Mutations in a minibinder designed against the transposase RayT

A leucine on one of the target's helices forms the greasy centre of this site, with aromatic neighbours close by and charged residues around the rim. The target is the REP element-mobilizing transposase RayT from Chitinophagaceae, and the sequence used may be a single domain of it. All structures here are predicted, and every outcome is computed from those models rather than measured.

Target sequence: MDNRDIYQPLSPGVYYHIYNRGNNKENIFREPDNFAYFLLLWERYLARDIDLFCYCLLPNHFHFLVRIKEFSPAGNKLAKKFSNMFNAYAKAFNKKYGRTGSLFQKRFRRKKITDHSYYTTIIGYILTNPVRHHLSVTSGSYPYSAYNSLLSEEPTLLLRNELLDWFGSREALIRYIRNYEKAHFPGDNTC

Starting binder, 65 residues: MDDDDDDDELEEEARILMILFADFFGGSGSSYKALIKFLKSLVSYFGDDNDDIFKKFVKALKRLL

Modelled complex:
């Protein structure tokens, strides 16, 4: 884990990989409603400042690909909004499960995305993460990621069309993800 | 009048929850009954008066449908 990621400034118009995990590899999502409540809080606290492109919520960690909106004050004010959102989730989680203490590692990670190939690669990394962790056989069979929303025509929280335009089409995204899975998880090809 | 302002916030959150429900579970032929069950599971996050909060969410949902 790169310690520089917890010190990256948040700047308007800039893309970031936002991620963190539970202390001591503890699960931060135990039940289906936990995942939904986390994203509800994301929208409540952050939607005015952040464009959301994709995400994956795993039992003990999460990943988001975002862009800071141009009119966001950004910087430490936005970092505080992230912290307030995570603290709100942790408080609700602790109350629900009779738990005490810190739920997340002390500072969330934010890695600045500055080039084309890394943007494409991080989307593959985020969307295929459930397969990497053996939580699903395919990326599309995991419910708590952006993948199915990106492939759907229904209303979405995502900047879906911008992401699909990057790949050219939904079909191109599907092909990219399938090829990413084959390249990184070749033992899973037996089906 | 303050109740009307609370209803607008709950309507927006109900809309978000409908999107999330569809994203997480909609690919398997989801129903109104399943959506209501999903909303019930979430009201525990909003405080000790779950019945009042649930009723407000159902009211907001009906306005959206």
């Amino acid at each position: 884990m790169d310690n520089r990621d917890i010190y990256q400034p948040l700047s308007p118009g800039v893309y970031y990989h936002i991620y963190n995990r539970g202390n001591n590899k503890e699960n931060i999502f135990r039940e289906p409603d936990n995942f939904a409540y986390f994203l509800l809080l994301w929208e409540r606290y952050l939607a005015r400042d952040i464009d959301l492109f994709c995400y994956c919520l795993l039992p003990n960690h999460f990943h988001f690909l975002v862009r800071i909106k141009e009119f966001s004050p950004a910087g430490n004010k936005l970092a505080k909004k992230f912290s307030n959102m995570f603290n709100a989730y942790a408080k609700a989680f602790n109350k629900k499960y009779g738990r005490t203490g810190s739920l997340f590692q002390k500072r969330f990670r934010r890695k600045k995305i500055t080039d084309h190939s890394y943007y494409t690669t991080i989307i593959g990394y985020i969307l295929t993460n459930p397969v990497r962790h053996h939580l699903s056989v395919t990326s599309g069979s995991y419910p708590y990621s952006a993948y199915n929303s990106l492939l759907s025509e229904e209303p979405t929280l995502l900047l879906r069309n911008e992401l699909l335009d990057w790949f050219g089409s939904r079909e191109a995204l599907i092909r990219y993800i399938r090829n990413y899975e084959k390249a990184h998880f070749p033992g899973d090809n037996t089906c | 009048m303050d109740d009307d302002d609370d209803d607008d916030e709950l309507e927006e959150e109900a809309r978000i929850l409908m999107i999330l429900f569809a994203d997480f579970f909609g690919g398997s032929g989801s129903s109104y009954k399943a959506l209501i069950k999903f909303l019930k599971s979430l009201v525990s996050y909003f405080g000790d008066d779950n019945d009042d909060i649930f009723k407000k969410f159902v009211k907001a949902l009906k306005r959206l449908l």

That leucine is target Leu40, which shares a hydrophobic surface with Phe35, Ala36, Tyr37 and Leu39, bordered by loops bearing Tyr144 and Leu157. The binder lays two helices against it. Each trial mutates the incumbent, the best design so far, and is compared with it. Mutations come in pairs, so an outcome belongs to both together.

(1) The binder mutations p.Tyr45Ala and p.Asp48Glu have a strongly negative predicted effect. Tyr45, on the binder's second helix, hydrogen-bonds to target Asp33, Asn34 and Lys96 and rests against Tyr37. Alanine has neither ring nor hydroxyl and only grazes target Ala92. In the loop that follows, Asp48 forms a salt bridge with target Lys95, whereas the longer glutamate finds no lasting partner despite its identical charge. Elsewhere, binder Leu20 gains contact with target Leu40, and binder Asp23 lets go of target Ser149. The loss of polar anchoring at this edge probably explains the result, and the starting design remains the incumbent.

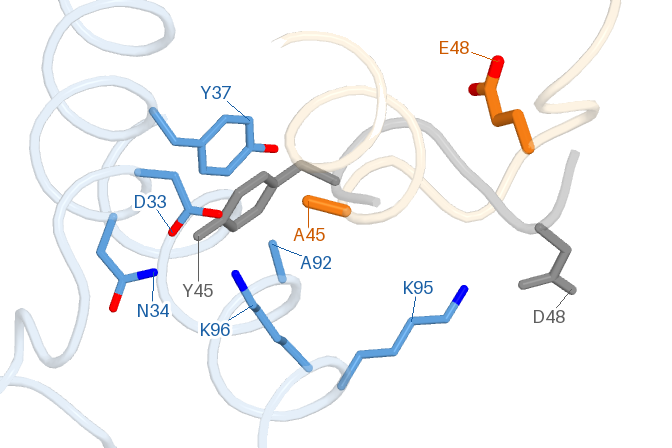
Binder p.Tyr45Ala and p.Asp48Glu near target Asp33, Asn34, Tyr37, Lys95 and Lys96, with old side chains in gray, new ones in orange and target residues in blue. In every panel, a dashed line is a polar contact in that particular model; the text goes by what most predictions agree on, which may be fewer bonds.

(2) For p.Phe25Tyr with p.Phe38Leu, the predicted effect is strongly negative. Phe25, on the binder's first helix, lightly brushes target Pro32 and Tyr144, while Phe38, on the second, covers target Ala36. The variant cannot be placed reliably on the target, so its new contacts are unknown. Leucine may cover the small alanine less fully than a ring does, and position 25 may have no room for a hydroxyl.

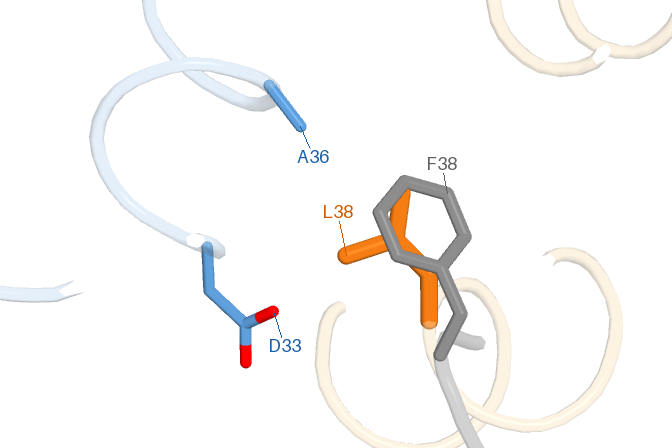
Binder p.Phe38Leu beside target Asp33 and Ala36.

(3) Combining p.Phe25Thr and p.Tyr45Asn also gives a large negative predicted effect. The binding mode becomes uncertain. Asparagine can form hydrogen bonds, but it is probably too short to bridge target Asp33 and Lys96 as Tyr45 does, and it offers no ring to target Tyr37. The light target contacts of binder Phe25 explain little, although both threonine and tyrosine add polarity where the binder's own fold may favor a plain hydrocarbon.

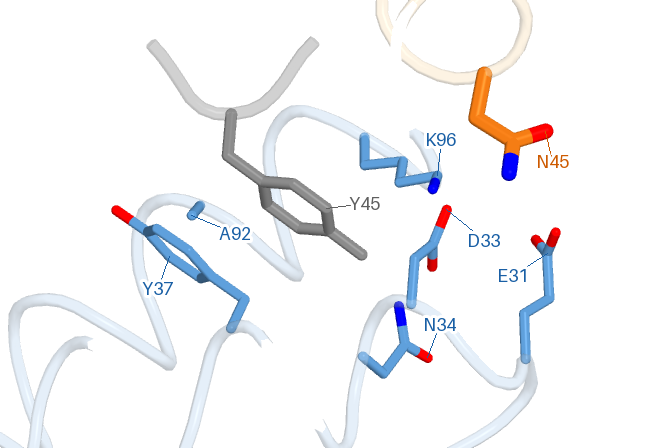
Binder p.Tyr45Asn, laid onto the incumbent's pose, with target Asp33, Asn34, Tyr37 and Lys96.

(4) With p.Phe24Leu and p.Leu42Ser, the predicted effect is negative by a wide margin. In the incumbent, binder Phe24 nestles among target Phe35, Ala36, Leu39 and Tyr144, and binder Leu42 lies across target Asp33, Ala36 and Tyr37. No dependable arrangement emerges for the variant. Leucine lacks the flat face that suits an aromatic pocket, and serine is small and polar, so the pair probably weakens the hydrophobic contact of both helices at once.

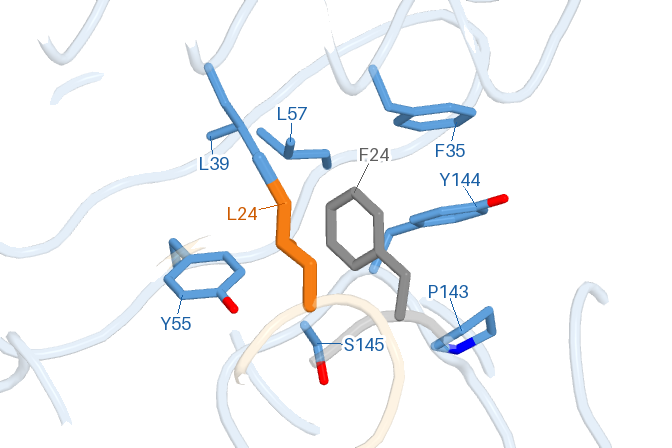
Binder p.Phe24Leu among target Phe35, Leu39, Tyr55, Pro143 and Tyr144.

(5) The pair p.Leu17Ser and p.Asp48Arg is strongly negative in its predicted effect. Leu17, on the binder's first helix, presses against target Leu40, and serine would leave that leucine less covered. Arginine at position 48 would replace the attraction to target Lys95 with a like charge. Both explanations are inferred from the incumbent, because the variant's position is unresolved.

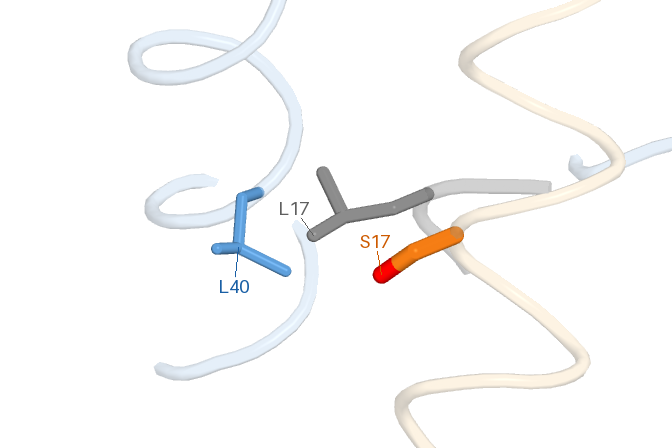
Binder p.Leu17Ser, laid onto the incumbent's pose, next to target Leu40.

(6) Introducing p.Glu13Leu and p.Tyr45Leu produces a large negative predicted effect. Binder Glu13 does double duty: its aliphatic stem leans on target Leu40 while its carboxylate pairs with target Arg44. Leucine could preserve the first interaction but not the second. At position 45, it likewise offers hydrophobic bulk without the tyrosine's hydrogen bonds. The model settles on no trustworthy complex, which suggests that greasy side chains alone are not enough along this polar rim.

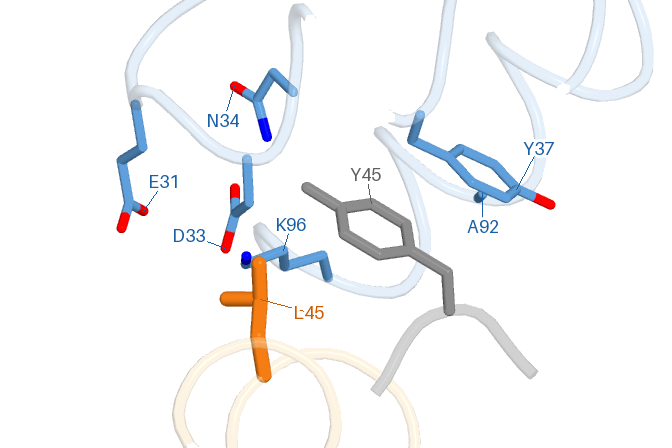
Binder p.Tyr45Leu, laid onto the incumbent's pose, with target Asp33, Asn34, Tyr37 and Lys96.

(7) The predicted effect of p.Glu13Arg together with p.Phe25Tyr is strongly negative. Reversing the charge at binder position 13 would set an arginine against target Arg44, where the incumbent has a salt bridge. Repulsion is a plausible cause, but the variant's placement is too uncertain to show it. Tyr25 also appears in trial 2 and may share the responsibility.

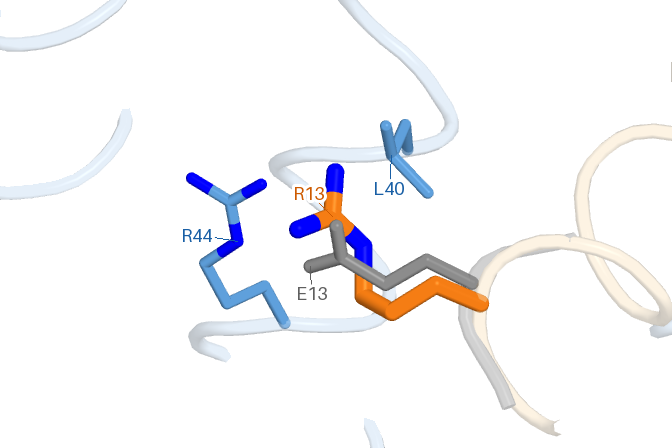
Binder p.Glu13Arg, laid onto the incumbent's pose, beside target Leu40 and Arg44.

(8) When p.Tyr45Leu is paired with p.Asp48His, the predicted effect is again heavily negative. The variant has no well-defined seat on the target. Leucine cannot reproduce the hydrogen bonds to target Asp33, Asn34 and Lys96, and histidine has no negative charge to offer target Lys95. As in trial 1, the likely problem is that neighbouring polar anchors disappear together.

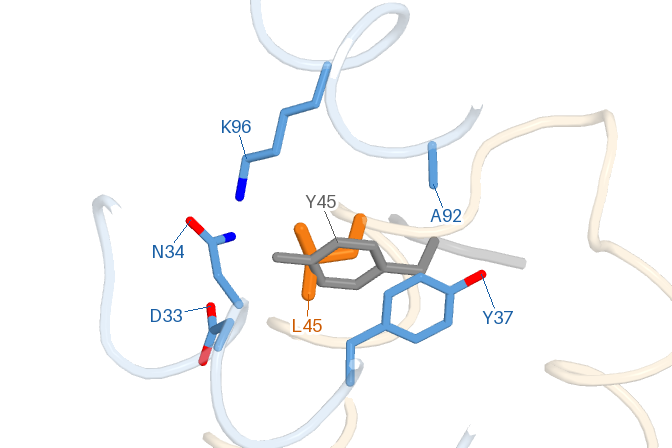
Binder p.Tyr45Leu near target Asp33, Asn34, Tyr37, Ala92 and Lys96.

(9) A large negative predicted effect follows from p.Ile16Gly and p.Phe24Tyr. Binder Ile16 fits between target Leu40, Glu43 and Leu157. Glycine removes that side chain and tends to destabilize a helix. Tyrosine retains the ring at position 24 but brings a hydroxyl into a largely nonpolar pocket. With no reliable model of the complex, and so drastic a change at position 16, the trial says little about tyrosine itself.

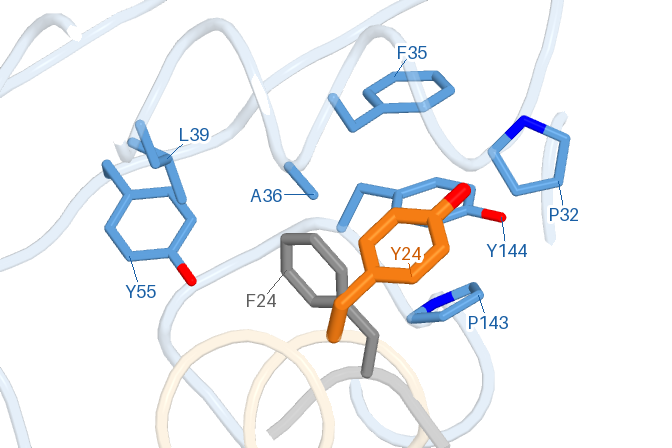
Binder p.Phe24Tyr, laid onto the incumbent's pose, among target Phe35, Ala36, Leu39, Tyr55 and Tyr144.

(10) The mutations p.Glu13Gln and p.Phe24Lys yield a strongly negative predicted effect. Glutamine has nearly the shape of glutamate but cannot form a salt bridge with target Arg44. Lysine would carry a charge into the pocket lined by target Phe35, Leu39 and Tyr144, where shedding water is likely to be costly. How this variant would dock remains unclear.

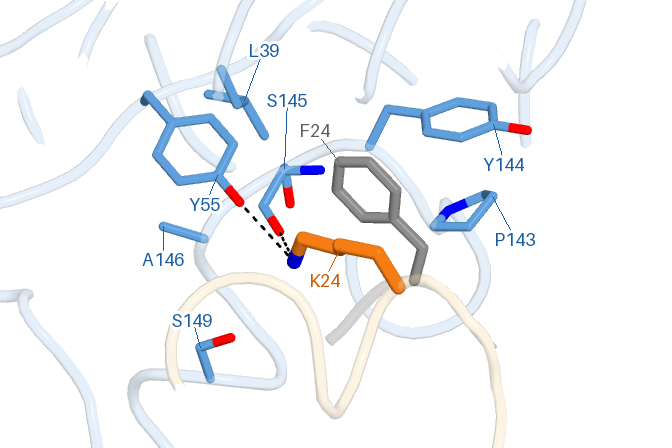
Binder p.Phe24Lys near target Leu39, Tyr55, Pro143, Tyr144 and Ser149.

(11) For p.Leu20Tyr and p.Asp48Tyr, the predicted effect is negative and large. Binder Leu20 sits in the middle of the interface against target Ala36, Leu39 and Leu157, where a bulky, rigid tyrosine may not fit. At position 48, tyrosine gives up the charge pairing with target Lys95. The variant cannot be positioned with any certainty, and the starting design is still the incumbent.

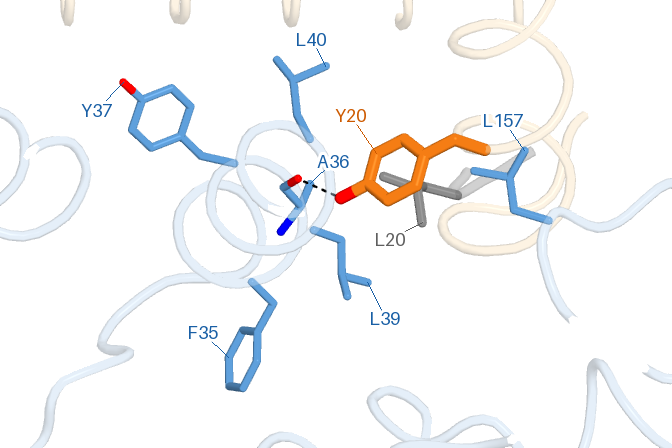
Binder p.Leu20Tyr among target Ala36, Leu39, Leu40 and Leu157.

(12) With p.Ala22Gln and p.Leu42Met, the predicted effect is positive. Ala22, on the binder's first helix, has no consistent target contact, whereas the longer glutamine reaches the loop residue Glu154 of the target. Met42 meets the same target residues as the leucine, Asp33, Ala36 and Tyr37, and its flexible hydrophobic chain may follow that surface more closely. Binder Leu20 also gains target Leu40, while binder Asp23 loses its hydrogen bond to target Ser149. Those shifts occur in trial 1 too, so they do not explain the gain by themselves. Both mutations are carried forward in the new incumbent.

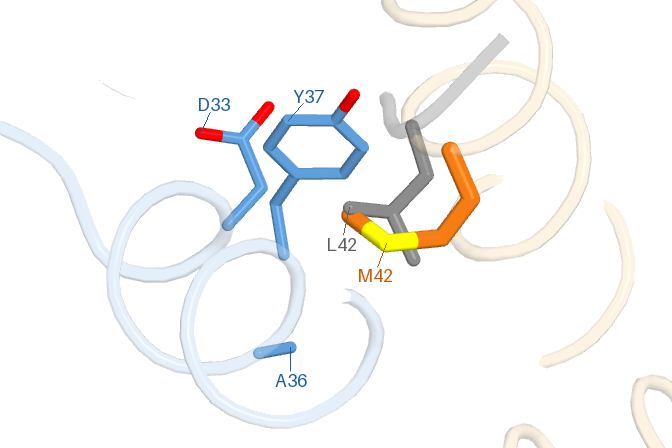
Binder p.Leu42Met against target Asp33, Ala36 and Tyr37.

(13) Adding p.Asp23Val and p.Phe24Met has a strongly negative predicted effect. Valine, like the aspartate before it, only skims target Tyr55, Pro143 and Ser149. The visible loss is at binder position 24, where the incumbent's ring now reaches target Tyr55 and Pro143 as well. Methionine keeps Phe35, Ala36 and Tyr144 but loses Leu39, Tyr55 and Pro143. An underfilled pocket is the likeliest explanation, although valine is also a modest helix former. A new hydrogen bond from binder Ser41 to target Asp33 does not compensate, and the trial 12 design stays.

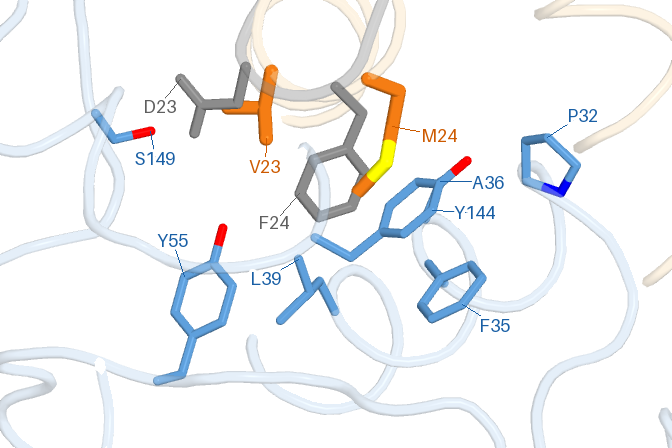
Binder p.Phe24Met and p.Asp23Val with target Phe35, Ala36, Leu39, Tyr55, Tyr144 and Ser149.

(14) The predicted effect of p.Asp5Tyr with p.Glu12Arg is positive. Neither original residue engages the target consistently. Tyr5, in the binder's N-terminal loop, now hydrogen-bonds to target Arg44, and Arg12, on the first helix, reaches the backbone of target Glu43 with another hydrogen bond. Arg12 also comes near the like-charged target Arg48, a cost that the pair apparently outweighs. The longer side chains seem to extend the interface while leaving binder Glu13 paired with Arg44. Both mutations join the incumbent.

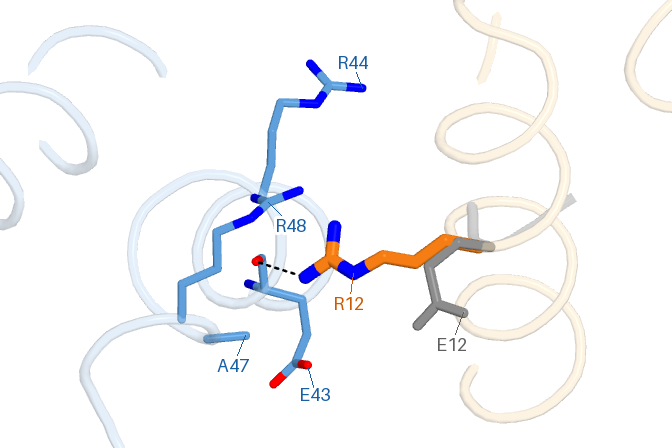
Binder p.Glu12Arg beside target Glu43, Arg44, Ala47 and Arg48.

(15) The pair p.Phe24Val and p.Phe46Leu has a negative predicted effect. Valine touches target Pro32, Ala36 and Tyr144 but no longer reaches Phe35, Leu39 or Tyr55. On the binder's second helix, Leu46 keeps the phenylalanine's contacts with target Tyr37 and Leu40 and adds Arg44. Binder Met42 gains target Leu40, and Tyr45 gains a backbone hydrogen bond with target Tyr37. However, binder Glu13 and Ile16 come away from Leu40, and Arg12 loses its bond to Glu43. The smaller side chains may let the binder shift at the expense of its first helix, and neither is retained.

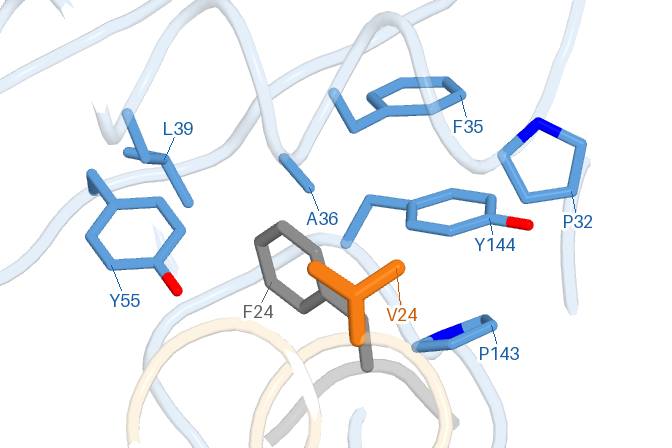
Binder p.Phe24Val among target Pro32, Phe35, Ala36, Leu39, Tyr55 and Tyr144.

The best design overall is that of trial 14, carrying p.Asp5Tyr, p.Glu12Arg, p.Ala22Gln and p.Leu42Met. Its interface is modelled with confidence, and its predicted advantage over the starting design is large.

Final binder sequence: MDDDYDDDELEREARILMILFQDFFGGSGSSYKALIKFLKSMVSYFGDDNDDIFKKFVKALKRLL

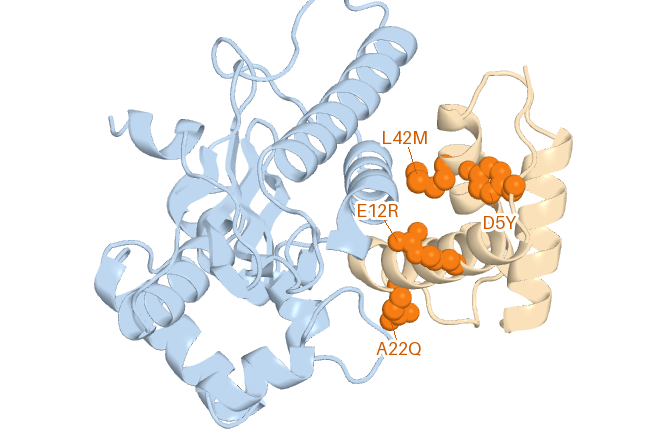
The whole final complex, with the target in pale blue, the binder in pale orange and the side chains that differ from the start as orange spheres.

The predictions favor a binder that covers the hydrophobic surface around target Ala36 and Leu40 with both helices. Binder Ile16, Leu17, Ile19 and Leu20 provide aliphatic contact, supported by Phe25, Phe38, Met42 and Phe46. Phenylalanine is preferred at position 24, in the pocket formed by target Phe35, Leu39, Tyr55 and Tyr144. At the rim, the models favor Tyr45 for its ring and hydrogen bonds, and the acidic Glu13 and Asp48 opposite target Arg44 and Lys95. The predicted gains come with a methionine at position 42 and longer side chains capable of hydrogen bonding at the previously unengaged positions 5, 12 and 22. The changes to avoid are shrinking the hydrophobic side chains or making them polar, crowding position 20, replacing Tyr45 and disturbing either salt bridge. Because no mutation is tested alone, each of these preferences is an inference from pairs.